# Reshaping a nanobody against a TlpA family reductase

The target is a TlpA family protein disulfide reductase from Betaproteobacteria.

Target sequence: MAARAVALMVVALLWMPARAHAVAPGDLAPTFALPALDGGTVSLEAERGQVVWLDFWASWCAPCRQSFPWMAELQRRHGARGLRVLAVNVDVRSADARRFVARDPPPFAIALDPSGDLARRYAIRAMPTSVLIDPQGRVLAVHNGFRTTDTADLERRIERALDAAAGVADGATRR

Starting nanobody, numbered sequentially along the chain: DVQLQASGGGSVQAGGSLRLSCVASQNVSRFTTVGWYRQVPGSQRERVALIFLEIIDYAGSVEGRFTISRDNAKNSIYLQMNNLKPEDSAVYYCRAYRRSEYWGQGTQVTVSS

Co-folded model of the target and the binder:
């Protein structure tokens, strides 16, 4: 009786709901499968093996509008090396996102999170927020906001993640 | 099934201040987006301010003059409007959203020169 009571208390403590803390380097990135703007599905798990630049954005967010041309260049320059840009939209009305991208359709996938449930799981605190994720689904970096003065450093971080991924893949293949 | 009651409008001279309140019939912390919109007759509603999770955004025309806040304990959303201008005259609506959209009935703000 005492051993079962102790086990139940320990199990209850382990089952307390973990409130989302801010996603941080070293964490497993919360997985998802969301509707795509173009009618398909965008899934983080489907991108295992790739380096992912996950970006949370909204059409009402002025720095988000500035980051889109830069992310388009990232996808074009690094896509063949295994970079996948995924942009998660949080507009309440997805028509606003569609109108935004119609002027210059991006070369990367847009996932729809109108409820904000995925943004909440990532505990984002700035718009945009970007998360660099390795091929195993672990967070390498979180970047809050967007400024053009940061882009060289951010691209160097992305290149280092791609280099590290290539080194692991080379080792596994050659062995 | 959620009701939003907006209040606090009125008439004020240019340069004055008003504070709008929006009381929800249910807990406002359940919504991922809350905000204030305004409308003049013959125009579409325009965004004034919103809170998405913990992120606040203002329309350029009101930035620096208006402050949105949320008080979860009082189930309330506020808009503090300072340095009011005649072009701020409109009906102001509060909005709350997560999976369903809810609007308040509006409160009139009139700013005279």
């Amino acid at each position: 009786m005492a051993a079962r009571a102790v086990a139940l208390m320990v199990v209850a403590l382990l089952w307390m709901p973990a409130r989302a803390h801010a996603v941080a380097p070293g964490d497993l990135a919360p997985t998802f499968a969301l509707p795509a703007l173009d009618g398909g599905t965008v899934s983080l798990e489907a991108e295992r093996g790739q380096v992912v630049w996950l970006d949370f954005w909204a059409s009402w967010c002025a720095p988000c509008r500035q980051s889109f041309p830069w992310m388009a260049e990232l996808q074009r320059r690094h896509g063949a090396r295994g970079l996948r840009v995924l942009a998660v939209n949080v507009d309440v009305r997805s028509a606003d996102a569609r109108r935004f991208v119609a002027r210059d359709p991006p070369p990367f996938a847009i996932a729809l999170d109108p409820s904000g449930d995925l943004a909440r799981r990532y505990a984002i605190r700035a718009m945009p927020t970007s998360v660099l994720i390795d091929p195993q689904g672990r967070v390498l970096a979180v970047h809050n906001g967007f400024r053009t003065t940061d882009t060289a450093d951010l691209e160097r971080r992305i290149e280092r993640a791609l280099d590290a991924a290539a080194g692991v893949a080379d080792g596994a293949t050659r062995r | 099934d959620v009701q939003l009651q907006a209040s606090g409008g009125g008439s004020v001279q240019a340069g004055g201040s008003l504070r709008l309140s929006c009381v929800a019939s249910q807990n406002v912390s359940r919504f991922t987006t809350v905000g204030w919109y305004r409308q003049v007759p013959g125009s579409q509603r325009e965004r004034v301010a919103l809170i998405f999770l913990e992120i606040i955004d203002y329309a350029g025309s009101v930035e620096g003059r208006f402050t949105i806040s949320r008080d979860n304990a009082k189930n309330s959303i506020y808009l503090q409007m300072n340095n009011l201008k005649p072009e701020d005259s409109a009906v102001y609506y509060c909005r709350a959203y997560r999976r369903s959209e809810y609007w308040g009935q509006g409160t009139q703000v009139t700013v005279s020169s």

Every structure here is computed, and every binding outcome is a prediction drawn from those structures rather than a measurement.

## R30K

For the R30K variant, we'd expect binding on par with the starting design's. The binder's Arg30, in CDR1, only grazes target Arg120, and the shorter lysine makes no steady contact. Binder Arg99 also loses its salt bridge to target Asp117, at no apparent cost. The swap is not kept.

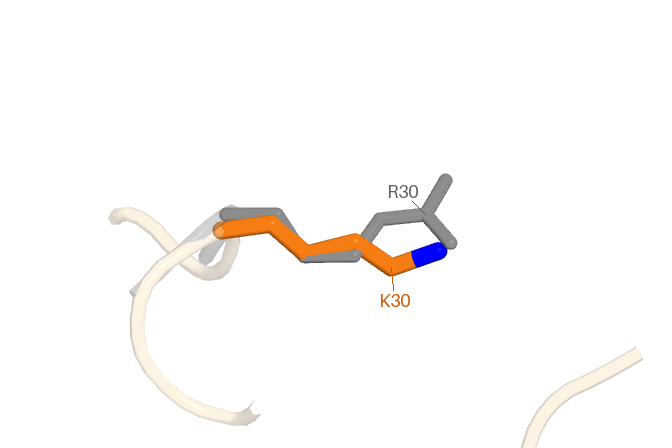
R30K has no target residue close enough to draw; close-ups show old side chains in gray, new ones in orange and target residues in blue. Only one of the repeated predictions is pictured each time, with dashes for its possible hydrogen bonds; only those that persist from model to model count as bonds in the text.

## L53M

The model says L53M, in CDR2, leaves the interface about as strong as before. Leu53 rests against the target's helical Ala119 and Arg120. Methionine, similarly greasy but longer, keeps both and reaches Ile124. Nearby, binder Thr32 gains a hydrogen bond to target Arg120, while Arg99's salt bridge disappears. The leucine stays.

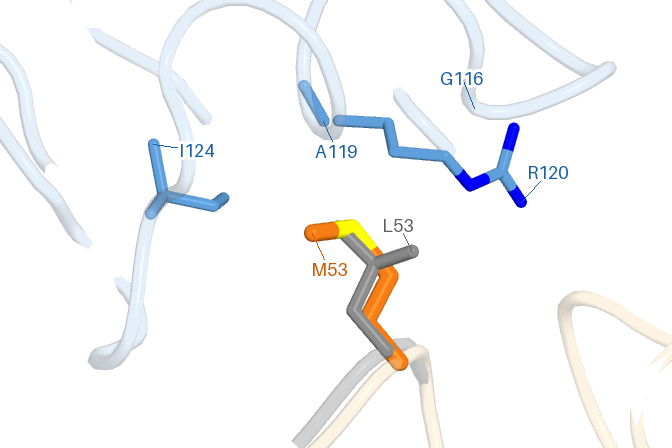
L53M beside target Ala119, Arg120 and Ile124.

## F52N

Introducing F52N into CDR2 sharply lowers predicted affinity. Phe52 nestles among the target's Trp60, Val90, Gly116, Ala119 and Met127, and with asparagine the model cannot place the binder confidently. A small polar amide is probably a poor match for this hydrophobic patch, so the swap is dropped.

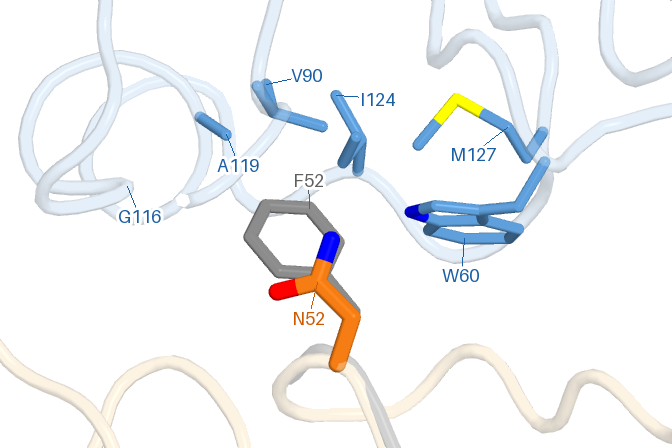
F52N laid onto the earlier pose, among target Trp60, Val90, Ala119 and Met127.

## I55D and Y97F

With I55D in CDR2 and Y97F in CDR3, we'd expect weaker binding than the starting design's. Ile55 lies along target Ile124 through Met127, and Tyr97 leans on target Val92. The variant docks differently: Asp55 pairs with the target's Arg98 and touches Ala102, while Phe97 meets Pro107. A charge may be unwelcome in Ile55's largely nonpolar site, though neither swap is tested alone. Both are discarded.

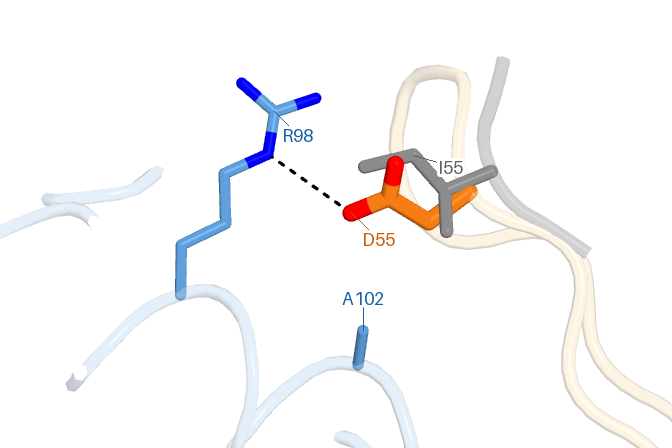
I55D near target Arg98 and Ala102, with the old binder laid onto the new pose.

## Y97R and R98N

The model says Y97R with R98N, both in CDR3, weakens the interface. Arg97 still touches target Val92, as tyrosine does. Binder Arg98, however, forms a salt bridge with target Asp117, and neutral Asn98 merely brushes Ser115. Phe52 and Ile55 also loosen a little. The lost charge pair may contribute, but the swaps cannot be separated, and neither is kept.

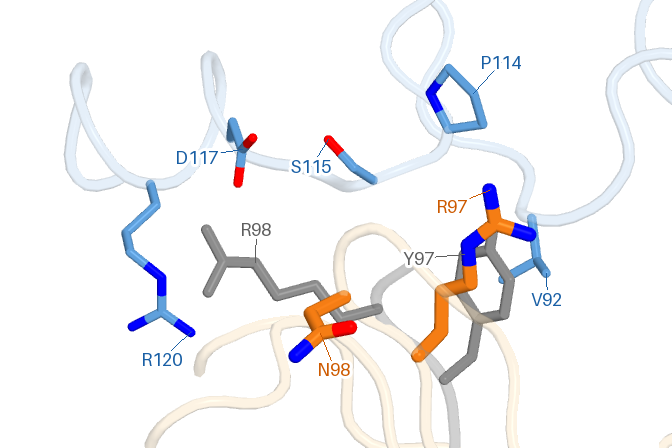
Y97R and R98N near target Val92, Ser115 and Asp117.

## L53G

Putting L53G into CDR2 causes a large drop in predicted affinity, and no reliable pose emerges. Glycine removes the side chain covering target Ala119 and Arg120 and makes the backbone more flexible. Since methionine is tolerated, this position probably needs some nonpolar bulk. We keep Leu53.

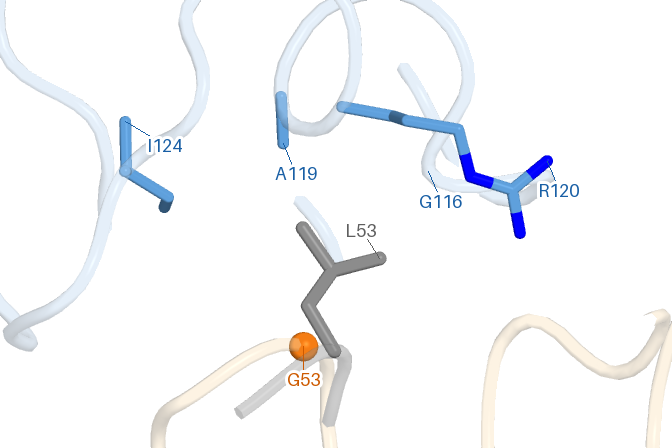
L53G laid onto the earlier pose, beside target Ala119 and Arg120.

## I55F

For the CDR2 variant I55F, we'd expect far weaker binding than the starting design's. Isoleucine fits against the target's Ile124, Arg125, Ala126 and Met127, whereas phenylalanine leaves the docking uncertain. Both are hydrophobic, so the likely problem is shape: a broad ring may not fit where a compact, branched side chain does. Ile55 remains.

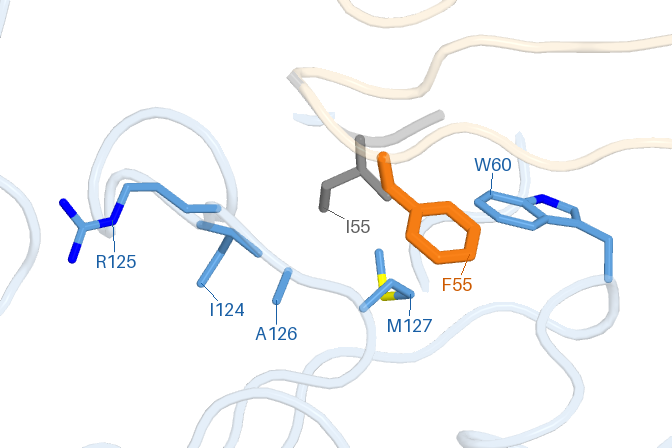
I55F beside target Trp60 and Ile124 through Met127.

## Y97W and R98K

According to the model, the CDR3 pair Y97W and R98K greatly weakens the interface. No dependable pose shows what becomes of Tyr97's contact with target Val92 or Arg98's salt bridge to Asp117. Tryptophan could be too bulky, or lysine could pair less well despite keeping the charge. Both are set aside.

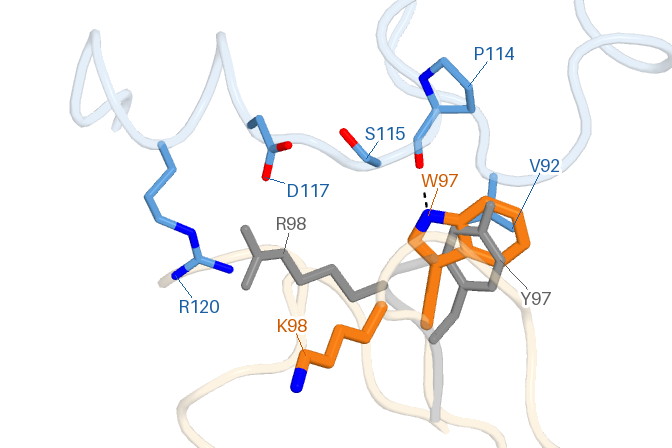
Y97W and R98K near target Val92, Asp117 and Arg120.

## L50I and R98I

Introducing L50I in CDR2 and R98I in CDR3 lowers predicted affinity. Ile50 sits against target Trp60, as leucine does, but Ile98 finds no steady partner. Both binder salt bridges to target Asp117, from Arg98 and Arg99, vanish, and Thr32 stops packing against Ser115 and Gly116. That points toward position 98 without clearing L50I. Neither carries forward.

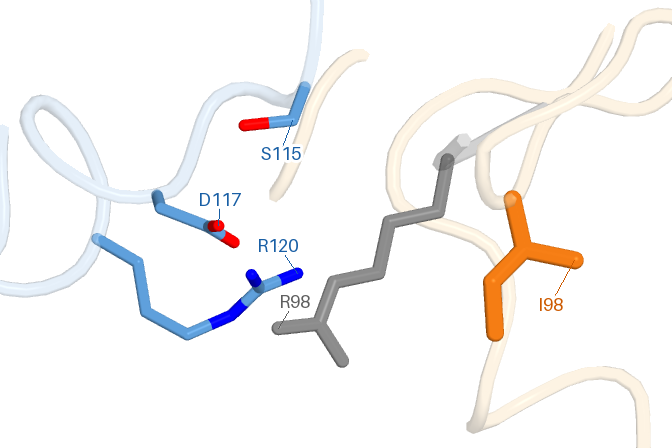
R98I near target Ser115, Asp117 and Arg120.

## L53Y

For L53Y in CDR2, we'd expect binding to fall far below the starting design's. Leucine's contacts with target Ala119 and Arg120 give way to an unresolved pose. Tyrosine may be too large and rigid against this helix. Taken with glycine and methionine, it suggests a preference for a medium, nonaromatic side chain, and leucine stays.

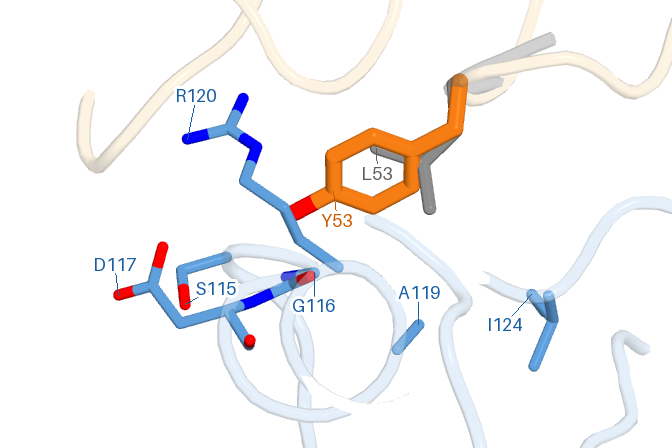
L53Y laid onto the earlier pose, near target Asp117, Ala119 and Arg120.

## R30K and Y97K

The model says R30K in CDR1 with Y97K in CDR3 strengthens the interface. Where Arg30 only grazes target Arg120, Lys30 hydrogen-bonds to it through its own backbone. Lys97 keeps tyrosine's contact with target Val92 and adds a hydrogen bond to the backbone of Pro114, a good use of a greasy stem with a polar tip. R30K alone changes little, so Y97K probably matters, by itself or in combination. This becomes the best design so far.

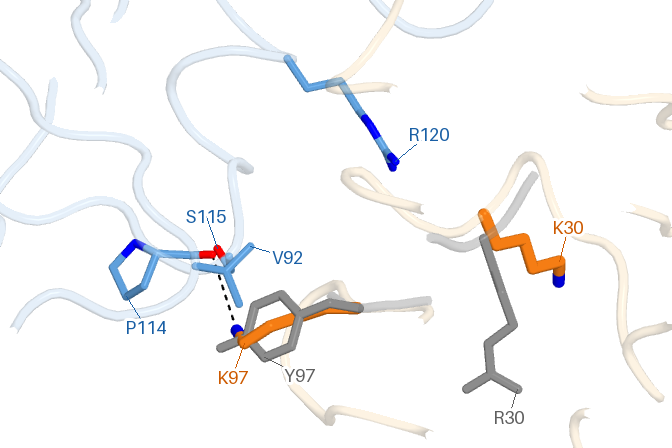
Y97K and R30K with target Val92, Pro114 and Arg120.

## T32N

Adding T32N to CDR1 raises predicted affinity over the best design so far. Thr32 touches target Ser115 and Gly116 and hydrogen-bonds to the backbone of Ser115. Asparagine keeps all this and adds hydrogen bonds to Gly116's backbone, Asp117 and Arg120. Its amide can both donate and accept, which likely suits this polar spot. Although Lys97 loses its bond to target Pro114, the swap is kept.

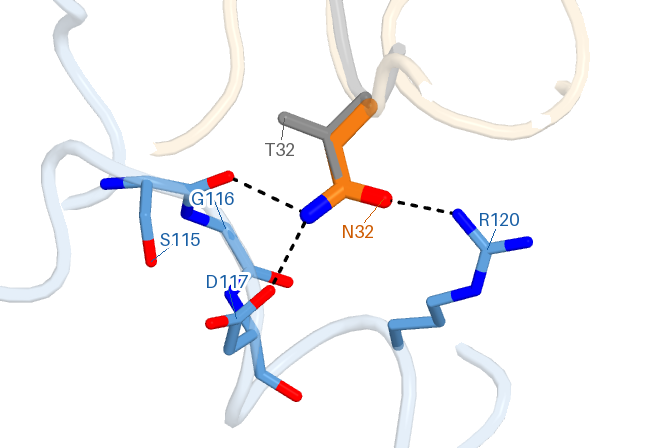
T32N among target Ser115, Gly116, Asp117 and Arg120.

## S29Y and R95N

With S29Y in CDR1 and R95N in CDR3, we'd expect stronger binding than the best design so far. Tyr29 retains serine's backbone hydrogen bond to target Arg120, with no new contact from its ring. Asn95 gives up arginine's packing on target Val92 and only brushes Arg93, while binder Glu101 gains a salt bridge to Arg93. Removing a nearby positive charge may allow that pairing, though neither swap is isolated. Both carry forward.

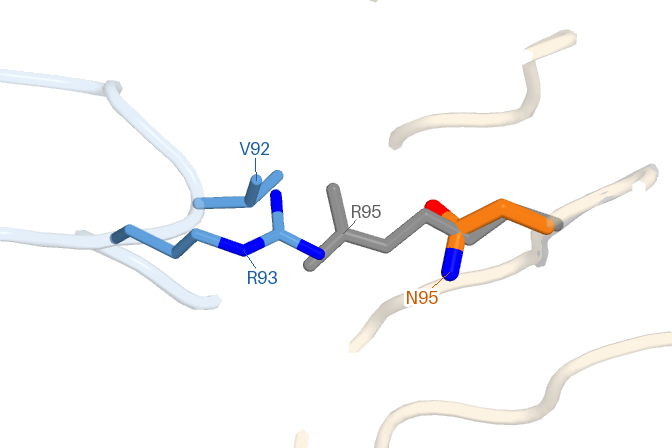
R95N near target Val92 and Arg93.

## F52L and R98G

The model says F52L in CDR2 with R98G in CDR3 leaves the interface about as strong as in the best design so far. Leu52 keeps only target Val90 from phenylalanine's hydrophobic patch, and Gly98 loses the salt bridge to Asp117. Leucine is still nonpolar, and glycine removes a like charge near target Arg120, but the contacts do not really explain why so much can be lost. Neither swap is adopted.

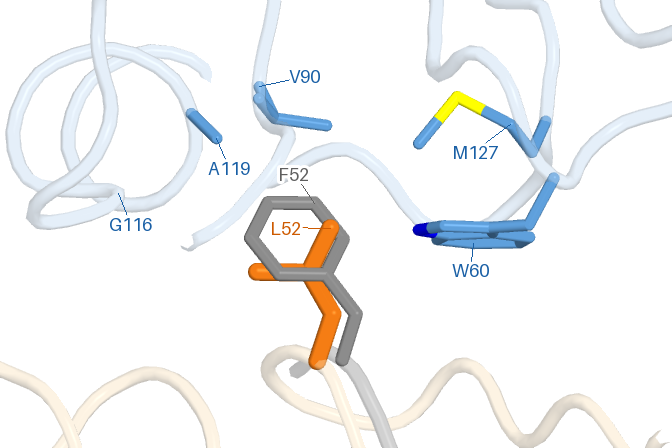
F52L among target Trp60, Val90, Ala119 and Met127.

## N32V and T33Y

Introducing N32V and T33Y into CDR1 sharply lowers predicted affinity relative to the best design so far. Valine cannot make Asn32's side-chain hydrogen bonds and only skims target Ser115, Gly116 and Arg120. Tyr33 extends threonine's contact with target Val92 to Trp60 and Val90, hydrogen-bonding to Val90's backbone. Meanwhile, binder Tyr29 loses its bond to Arg120, and Arg99 its salt bridge. The lost polar network may outweigh the new packing, or tyrosine may shift the loop. Both swaps are rejected.

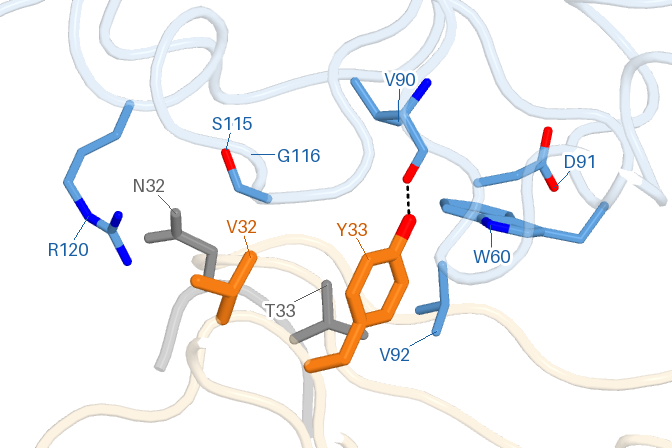
N32V and T33Y near target Trp60, Val90, Val92, Ser115, Gly116 and Arg120.

## What this target wants

The best design overall combines S29Y, R30K, T32N, R95N and Y97K. It has a confidently modelled interface and is predicted to bind far better than the start.

Final sequence: DVQLQASGGGSVQAGGSLRLSCVASQNVYKFNTVGWYRQVPGSQRERVALIFLEIIDYAGSVEGRFTISRDNAKNSIYLQMNNLKPEDSAVYYCNAKRRSEYWGQGTQVTVSS

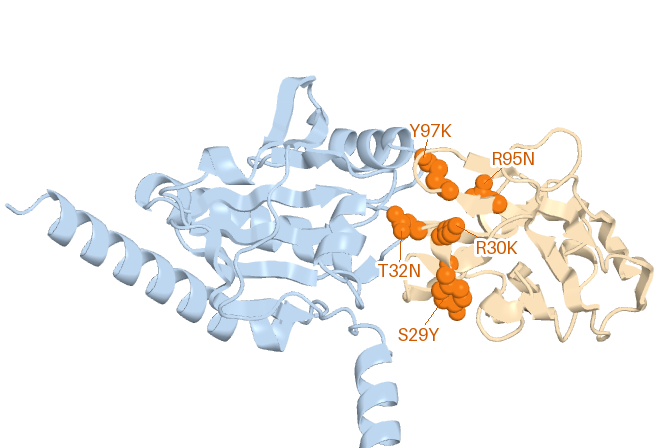
The final complex, with the target in pale blue, the binder in pale orange and changed side chains as orange spheres.

In CDR2, the predictions favor well-fitted hydrophobic side chains: phenylalanine (or perhaps leucine) at 52 for the target's Trp60 and Val90 patch, leucine or methionine at 53 against Ala119 and Arg120, and isoleucine at 55 along Arg125 to Met127.

Around target Ser115 to Arg120, they favor hydrogen bonding, above all from binder Asn32. Binder Arg98 and Arg99 pair with Asp117, though those bridges are sometimes dispensable. Near target Val92 and Arg93, the favored combination is Lys97, a neutral residue at 95 and Glu101 as a charge partner.

The predictions argue against asparagine at 52, glycine or tyrosine at 53, and phenylalanine at 55. With less certainty, since these come from paired swaps, they also discourage aspartate at 55, valine at 32 and large rings at 33 or tryptophan at 97.